The target is an SCP2 domain-containing protein from Chloroflexota, and the sequence used here may be just one domain of it. Its binding site is mostly helical, with a hydrophobic patch bordered by polar and charged side chains.

Target sequence: MSYKFPSPEWVKAFEEQINSSDAYANAAKTWEGDITLIIDGGPAIYLDLWHGKCRAAEYLTDPHAKNPEFKITADIEKWKKVLAGKLDPVQGMVTRQLKLDGNLVKIMKNVKAAQELVRCATRVPTTFE

The starting design is a minibinder of 69 residues: SEAEEALELMVQFMKDAFGPRLAREFAQEVRRQLGGTNLSEKQKIDRLYDILAAAIRKGRAEQAAAANQ

Predicted complex (target, then binder):
Amino acid sequence: MSYKFPSPEWVKAFEEQINSSDAYANAAKTWEGDITLIIDGGPAIYLDLWHGKCRAAEYLTDPHAKNPEFKITADIEKWKKVLAGKLDPVQGMVTRQLKLDGNLVKIMKNVKAAQELVRCATRVPTTFE
Amino acid sequence: SEAEEALELMVQFMKDAFGPRLAREFAQEVRRQLGGTNLSEKQKIDRLYDILAAAIRKGRAEQAAAANQ
């Protein structure tokens, strides 16, 4: 029932939450861009996000295996805060609690999409051990 | 301009996240620091992000203080 964050099983469950979310689909309707979410010193999650859908989601043991438009890096404790609703992803990027490689202006034009993506992740039954 | 567009996005972000008072304070600080400067668009945007980061930290600190009352 619970999925270890991060794991291939967690990533698959996340993809399913994204693709079943009307709220994400509406908020991200015009979004075009792939993203790698990197756990500092560990693995990463690649998301091919396009027009309100996740076309592919991949667990990466090499966090740099993809060349996405955006890379967002943080340690596991920061990711735990994001998943607990204690750190807004855009606030985290602006204050550099989440390290962004990519155009922050484009992300700020899409704050609601970023928030809905995190909400999809919070619906995955998650353990950190 | 890019800087003006970024500022508009940032003001709305602050208003949505922390309310109109902190959004106005952010806009006032931007005018104080960047008004009348000869910075490039890129330099203005970089400075806007620094000012925004400080405004977010203030807003988060106020929320944390309110939660402890």
């Amino acid at each position: 029932m619970s999925y270890k964050f991060p794991s291939p099983e967690w990533v698959k469950a996340f993809e399913e939450q994204i693709n079943s979310s009307d709220a994400y689909a509406n908020a991200a309707k015009t979004w075009e861009g792939d993203i790698t979410l990197i756990i500092d010193g560990g693995p990463a999650i690649y998301l091919d996000l396009w027009h309100g859908k996740c076309r592919a989601a991949e667990y990466l043991t090499d966090p740099h295996a993809k060349n996405p438009e955006f890379k967002i890096t943080a340690d596991i404790e920061k990711w735990k805060k994001v998943l607990a609703g204690k750190l807004d992803p855009v606030q985290g990027m602006v204050t550099r609690q989440l390290k962004l490689d990519g155009n922050l202006v484009k992300i700020m034009k899409n704050v609601k999409a970023a928030q809905e993506l995190v909400r999809c992740a919070t619906r995955v039954p998650t353990t950190f051990e | 301009s890019e800087a003006e567009e970024a500022l508009e996005l940032m003001v709305q972000f602050m208003k949505d996240a922390f309310g109109p008072r902190l959004a106005r304070e952010f806009a006032q600080e931007v005018r104080r620091q960047l008004g009348g400067t000869n910075l490039s668009e890129k330099q203005k945007i970089d400075r806007l992000y620094d000012i925004l980061a400080a405004a977010i930290r203030k807003g988060r600190a106020e929320q944390a203080a309110a939660a402890n009352q």

All structures and binding outcomes described here come from computation, not measurement. Each candidate is compared with its parent, the best design up to that point.

At the start, Phe13 on binder helix 1 lies against target Val90, Gln91, Met108 and Val111. Binder helix 3 covers target Val94, Thr95, Leu104 and Val105.

## Leu52 to Val

What changing Leu52 to Val does to predicted binding is weaken it greatly. Leu52, on binder helix 3, rests against target Val94 and Met108, whereas the shorter valine reaches only Val94. Binder Tyr49, Ala53 and Arg57 also lose contacts, which suggests that leucine's reach helps seat the whole helix. Leu52 stays.

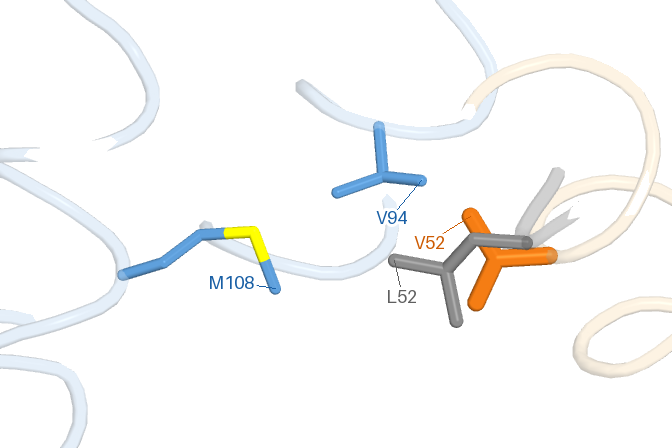
Leu52 to Val beside target Val94 and Met108, with the old side chain gray, the new one orange and target residues blue. Only one of the repeated predictions is pictured each time, with dashes for its possible hydrogen bonds; the text follows the consensus of the predictions, so the two can differ.

## Arg60 to Ile

In the Arg60 to Ile candidate, the modelled interaction with the target is much weaker. Arg60, on binder helix 3, hydrogen-bonds to target Gln91 and the backbone of target Lys86. Isoleucine's side chain can make neither bond and only grazes Gln91, which probably explains the loss. The parent is kept.

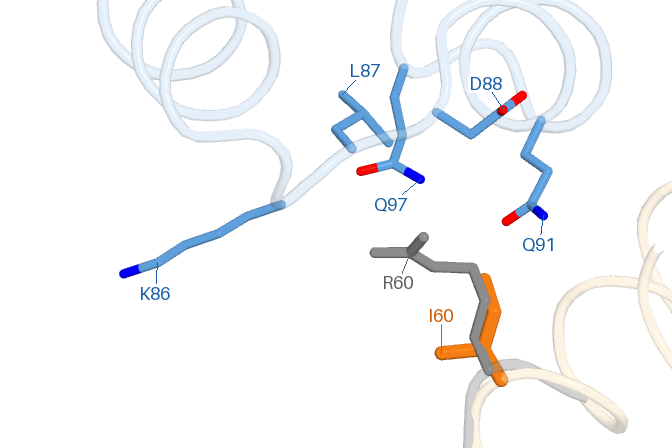
Arg60 to Ile, with target Lys86, Gln91 and their neighbours.

## Leu9 to Glu, Ala17 to Gln, Arg60 to Gln

One would expect the candidate with Leu9 to Glu, Ala17 to Gln and Arg60 to Gln to bind far more tightly than its parent. On binder helix 1, Glu9 turns a packing contact with target Lys109 into a salt bridge, and Gln17 hydrogen-bonds to target Gln91, which alanine hardly reached. Binder Gln60 keeps a bond to Gln91 and exchanges the target's Lys86 backbone for its Gln97, while binder Ala53 loses target Thr95.

Better pairing with the site's polar border is a plausible cause, though no single change can take the credit. This candidate becomes the parent.

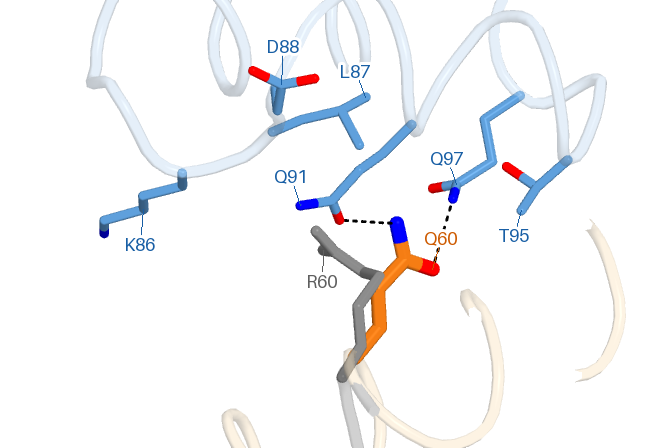
Arg60 to Gln, with target residues including Lys86, Gln91 and Gln97.

## Glu9 to Ser, Ile56 to Trp, Arg57 to Gln

Predicted affinity following Glu9 to Ser, Ile56 to Trp and Arg57 to Gln turns out far lower. In the parent, Glu9 pairs with target Lys109, Ile56 fits against target Gln91, Val94 and Thr95, and Arg57 bonds to the Thr95 backbone. The candidate cannot be placed reliably on the target, so its contacts are unknown. Tryptophan may be too bulky here, but the effects cannot be separated, and all three changes are dropped.

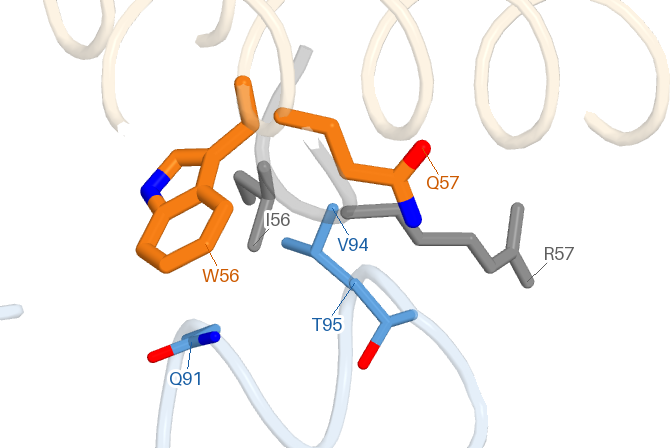
Ile56 to Trp and Arg57 to Gln, with target Gln91, Val94 and Thr95.

## Arg57 to Glu

The Arg57 to Glu change seems to hurt predicted binding badly. Arg57, on binder helix 3, leans on target Thr95 and hydrogen-bonds to its backbone. Glutamate is shorter, oppositely charged and unable to donate such a bond. That may matter in this parent, but no dependable arrangement of the complex emerges to confirm it. Arg57 stays.

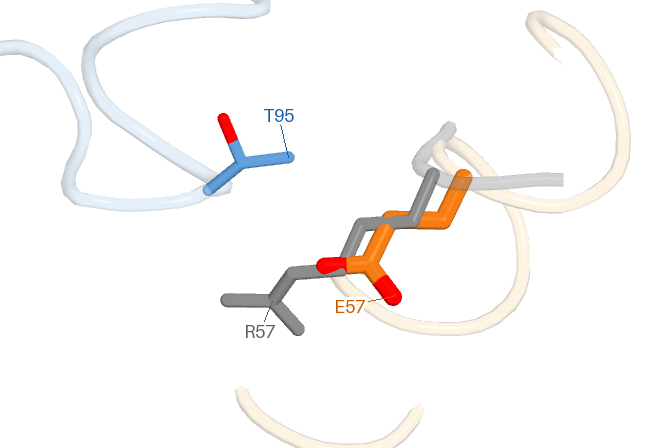
Arg57 to Glu next to target Thr95.

## Tyr49 to Phe

What changing Tyr49 to Phe does to computed binding is strengthen it. Tyr49, on binder helix 3, touches target Leu104 and Val105. Without the hydroxyl, the ring also reaches target Val94 and Met108, so a fully nonpolar ring appears to settle better into this hydrophobic patch.

Binder Glu2 and Ile45 now meet target Val105, and binder Leu52 meets target Met108. The gain comes even though binder Glu9 loses its salt bridge and binder Arg57 its hold on target Thr95. This candidate becomes the parent.

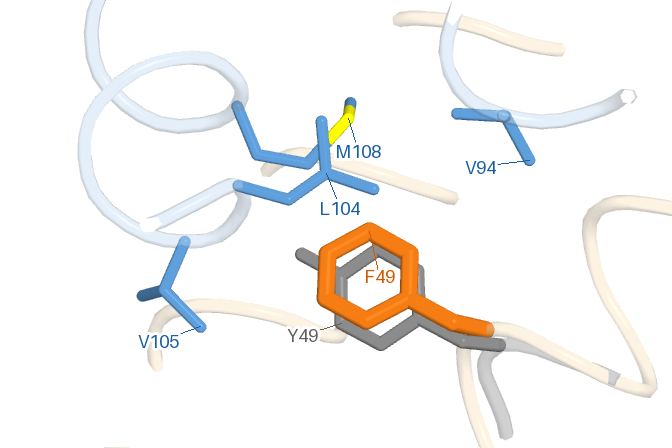
Tyr49 to Phe among target Val94, Leu104, Val105 and Met108.

## Leu22 to Thr

In the Leu22 to Thr candidate, the predicted interaction is essentially preserved. Position 22 is on binder helix 2, where neither side chain makes a lasting contact with the target, which probably explains the indifference. The parent is kept.

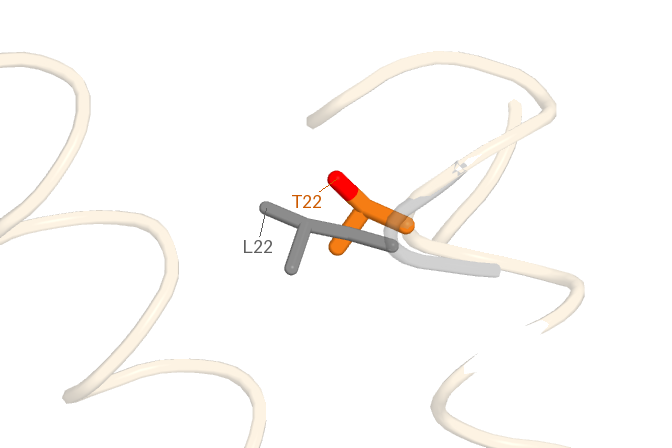
Leu22 to Thr, with no target residue near enough to show.

## Glu5 to Asp

One would expect the Glu5 to Asp candidate to bind about as tightly as its parent. Glu5, on binder helix 1, forms a salt bridge with target Lys109, which the shorter aspartate scarcely reaches. The bridge seems to be worth little, as is common where water competes for the charges. Glu5 stays.

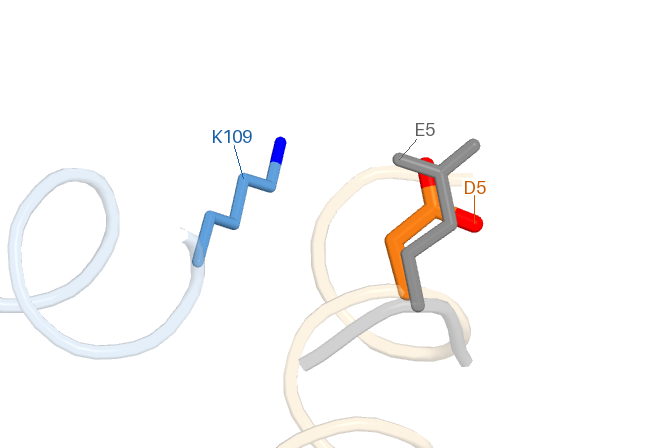
Glu5 to Asp near target Lys109.

## Phe13 to Tyr, Leu52 to Phe, Arg57 to Glu

Computed affinity following Phe13 to Tyr, Leu52 to Phe and Arg57 to Glu turns out lower. Binder Tyr13 gains hydrogen bonds to target Asp88 and Gln91 but loses target Met108, and binder Gln17 no longer bonds to Gln91. Binder Phe52 keeps leucine's partners, and position 57 only brushes target Thr95 with either side chain. The contacts shift most around position 13, although that does not isolate the cause. None of the changes is kept.

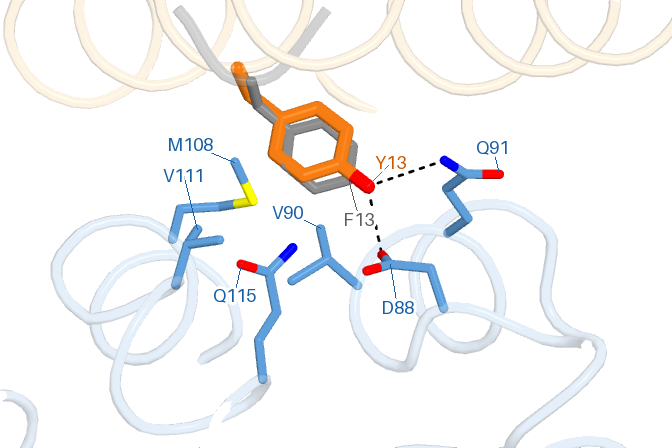
Phe13 to Tyr, with target residues including Asp88, Gln91 and Met108.

## Phe13 to Glu

The Phe13 to Glu change seems to hurt severely in the prediction. The binder's ring lies against target Asp88, Val90, Gln91, Met108 and Val111. Glutamate retains only the packing with Val111 and puts a negative charge near Asp88. Lost hydrophobic contact and repulsion probably both contribute, and new contacts from binder Asp50, Ala53 and Arg57 do not compensate. Phe13 stays.

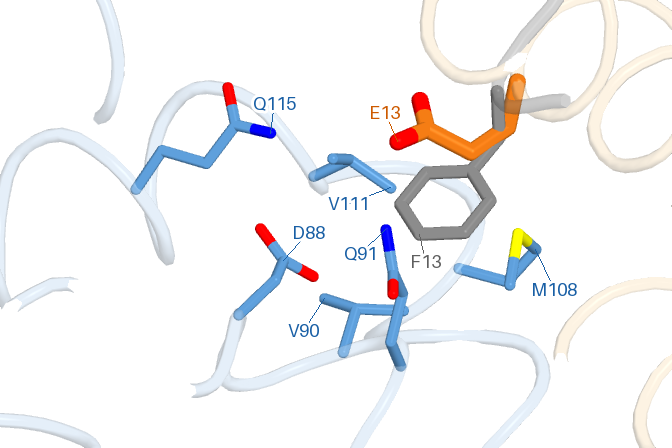
Phe13 to Glu, with target residues including Asp88, Val90, Met108 and Val111.

## Gln17 to Lys

Changing Gln17 to Lys weakens predicted binding. Binder Gln17 rests on target Asp88 and hydrogen-bonds to target Gln91. Lysine forms a salt bridge with Asp88 instead, so the neutral bond to Gln91 appears to be worth more than the charge pair. Gln17 stays.

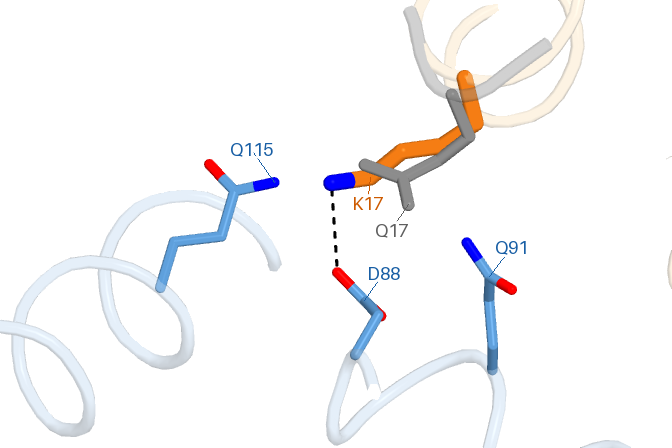
Gln17 to Lys, with target Asp88, Gln91 and Gln115.

## Glu2 to Leu, Phe18 to Ser, Phe49 to Val

With Glu2 to Leu, Phe18 to Ser and Phe49 to Val, the modelled interaction is greatly weakened. Binder position 2 loses target Val105, position 18 loses target Gln91, and Val49 touches only target Leu104 out of the patch that phenylalanine covered. Binder Ala6 and Ala53 pick up contacts, but these probably cannot replace two aromatic rings. Each change's share is unknown, and the parent is kept.

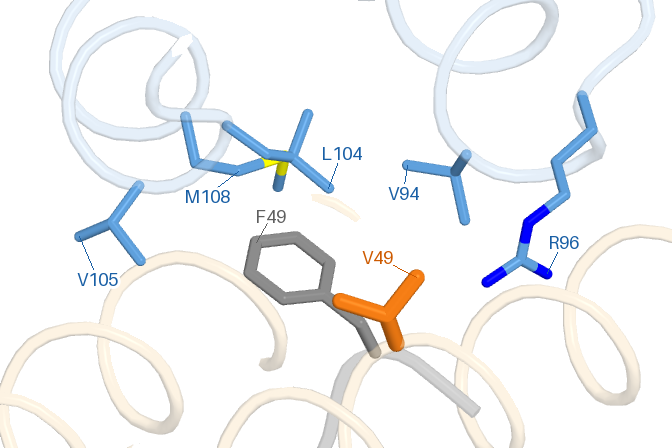
Phe49 to Val, with target residues including Val94, Leu104, Val105 and Met108.

## Phe13 to Tyr

One would expect Phe13 to Tyr on its own to give weaker binding than the parent. The ring keeps most of its packing, including target Met108, and tyrosine hydrogen-bonds to target Asp88. However, binder Gln17 again loses its bond to target Gln91, and binder Glu2 leaves target Val105. The hydroxyl may disturb the neighbouring polar contacts by more than new ones from binder Ala6, Asp50 and Arg57 repay. Phe13 stays.

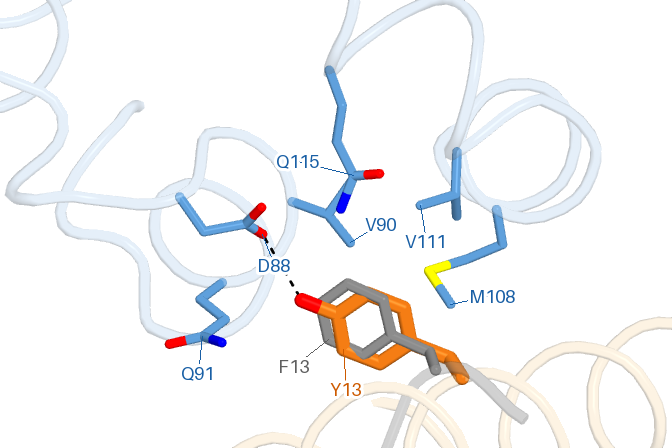
Phe13 to Tyr, with target residues including Asp88, Val90, Gln91 and Val111.

## Phe18 to Asp, Phe49 to Ile, Leu52 to Met

Predicted affinity following Phe18 to Asp, Phe49 to Ile and Leu52 to Met turns out much lower. Binder Ile49, like valine, reaches only target Leu104, while binder Met52 retains target Val94 and Met108. Binder Asp18 replaces ring packing with a hydrogen bond to target Gln91, but binder Gln17 and Gln60 both lose theirs. Thinner packing and disrupted bonding could each contribute. The changes are dropped.

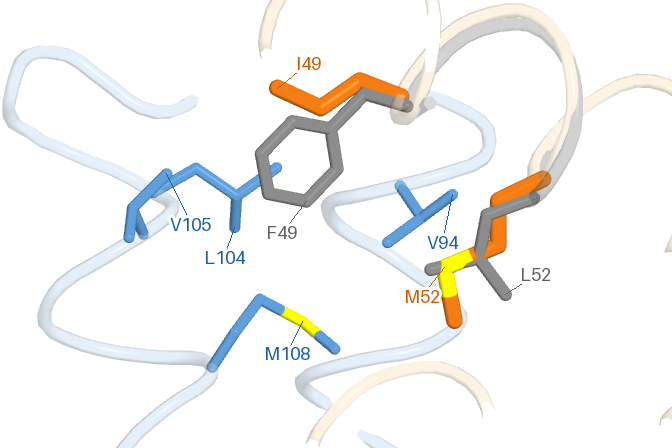
Phe49 to Ile and Leu52 to Met, with target Val94, Leu104, Val105 and Met108.

## Glu9 to Leu, Met10 to Gln, Asp16 to Pro

Together, Glu9 to Leu, Met10 to Gln and Asp16 to Pro seem to hurt computed binding greatly. In the parent, Glu9 lies against target Met108 and Lys109, Met10 just reaches Met108, and Asp16 has no stable target contact. The candidate's placement is too uncertain to read contacts from. Proline may disrupt binder helix 1, which carries Phe13 and Gln17, but it is not tested alone. The parent is kept.

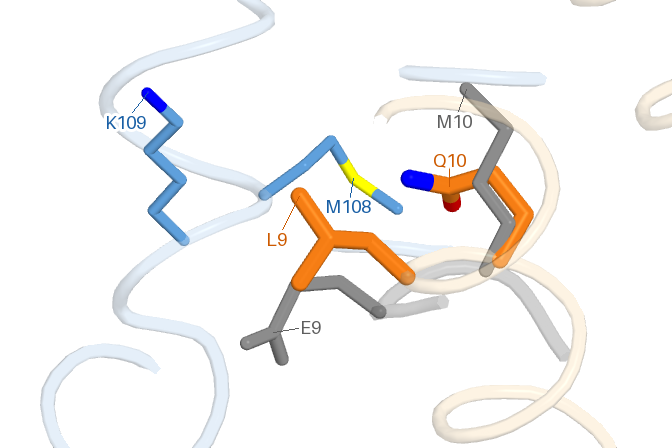
Glu9 to Leu and Met10 to Gln, with target Met108 and Lys109.

## Gln60 to Phe

What changing Gln60 to Phe does to predicted binding is weaken it sharply. The hydrogen bond to target Gln91 disappears, and the ring finds no lasting partner. Contacts gained by binder Asp50, Ala53 and Arg57 do not make up for it. Taken with the isoleucine result, this suggests that position 60 needs a hydrogen-bonding side chain. Gln60 stays.

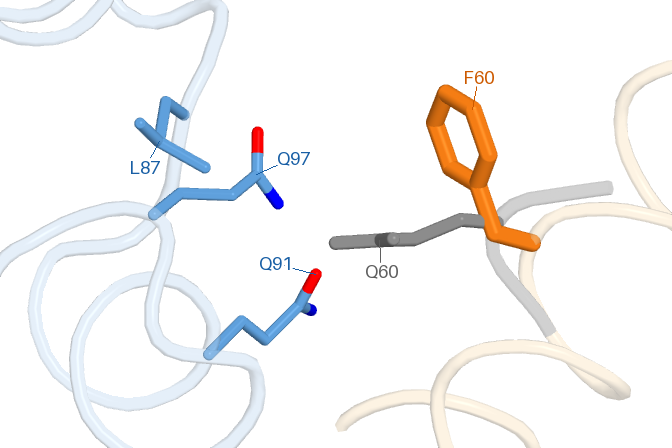
Gln60 to Phe, with target Leu87, Gln91 and Gln97.

## Ile56 to Val

In the Ile56 to Val candidate, the computed interaction is weakened. Valine still touches target Gln91, Val94 and Thr95, but binder Phe49 loses Val94 and binder Glu2 loses target Val105. Removing one carbon may loosen the fit of helix 3 enough to affect other contacts. Ile56 stays.

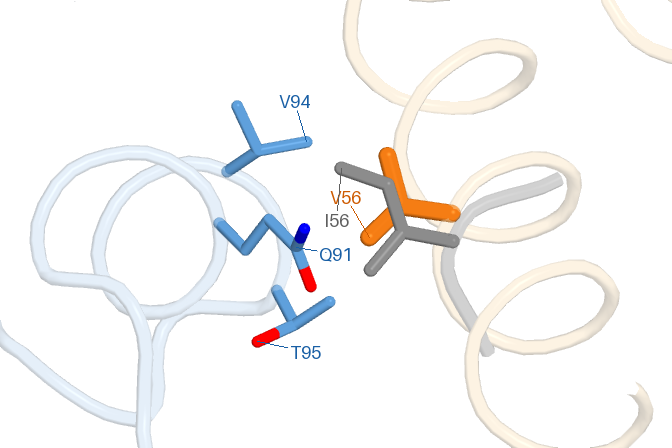
Ile56 to Val against target Gln91, Val94 and Thr95.

## Glu9 to Arg

One would expect the Glu9 to Arg candidate to bind roughly as tightly as its parent. Arginine gives up target Met108 but stays against target Lys109 and hydrogen-bonds to its backbone. Binder Arg57 also regains its bond to the backbone of target Thr95. Charge at position 9 therefore seems to matter little in this parent. Glu9 stays.

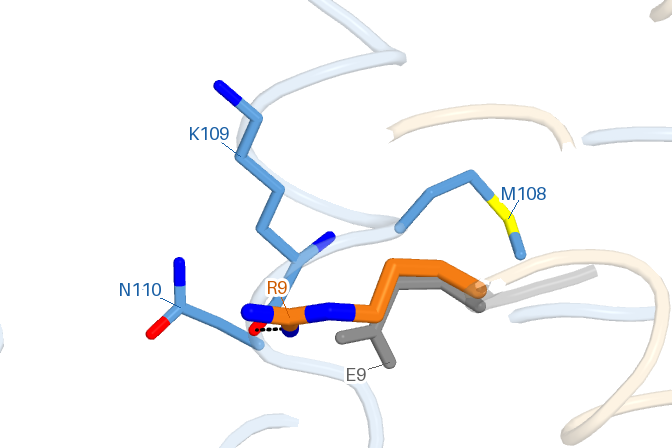
Glu9 to Arg, with target Met108, Lys109 and Asn110.

## Glu2 to Lys, Glu5 to Asp, Arg57 to Met

Modelled affinity following Glu2 to Lys, Glu5 to Asp and Arg57 to Met turns out lower. Binder Lys2 loses target Val105, Asp5 loses the salt bridge to target Lys109, and Met57, like arginine, only skims target Thr95. Since Glu5 to Asp is about neutral alone, the cost probably lies with the other changes or the combination. The parent is kept.

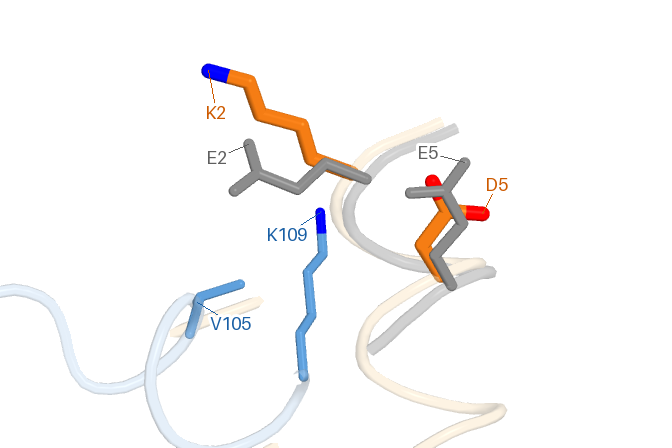
Glu5 to Asp and Glu2 to Lys, with target Val105 and Lys109.

## The best design and what the target wants

The best design overall carries Leu9 to Glu, Ala17 to Gln, Tyr49 to Phe and Arg60 to Gln. It is predicted to bind far better than the starting design, and its interface is modelled with confidence.

Final sequence: SEAEEALEEMVQFMKDQFGPRLAREFAQEVRRQLGGTNLSEKQKIDRLFDILAAAIRKGQAEQAAAANQ

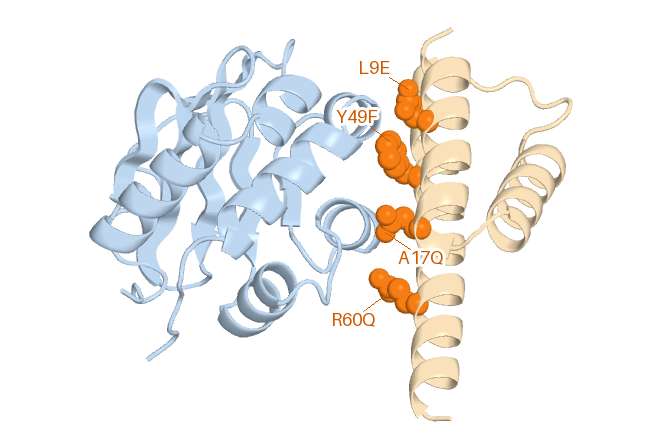
The whole final complex, with the target pale blue, the binder pale orange and the side chains that differ from the start as orange spheres.

The predictions favor a hydrophobic centre built on two binder phenylalanines: Phe13 against target Val90, Met108 and Val111, and Phe49 across target Val94, Leu104, Val105 and Met108. Tyrosine does less well at both positions. Binder Leu52 and Ile56 complete the packing around target Val94, and neither tolerates shortening to valine.

At the border, the predictions favor hydrogen bonds to target Gln91, supplied by binder Gln17 and Gln60, with binder Phe18 packed against the same residue. Binder positions 5 and 9, near target Lys109, are more forgiving, as is position 22 away from the interface.

They argue against a negative charge at binder position 13, lysine at 17 and nonpolar side chains at 60. Glutamate at 57 is costly where the arginine it replaces bonds to target Thr95. Small branched residues at binder position 49, tryptophan at 56 and proline in helix 1 also look unfavorable, though these appear only alongside other changes.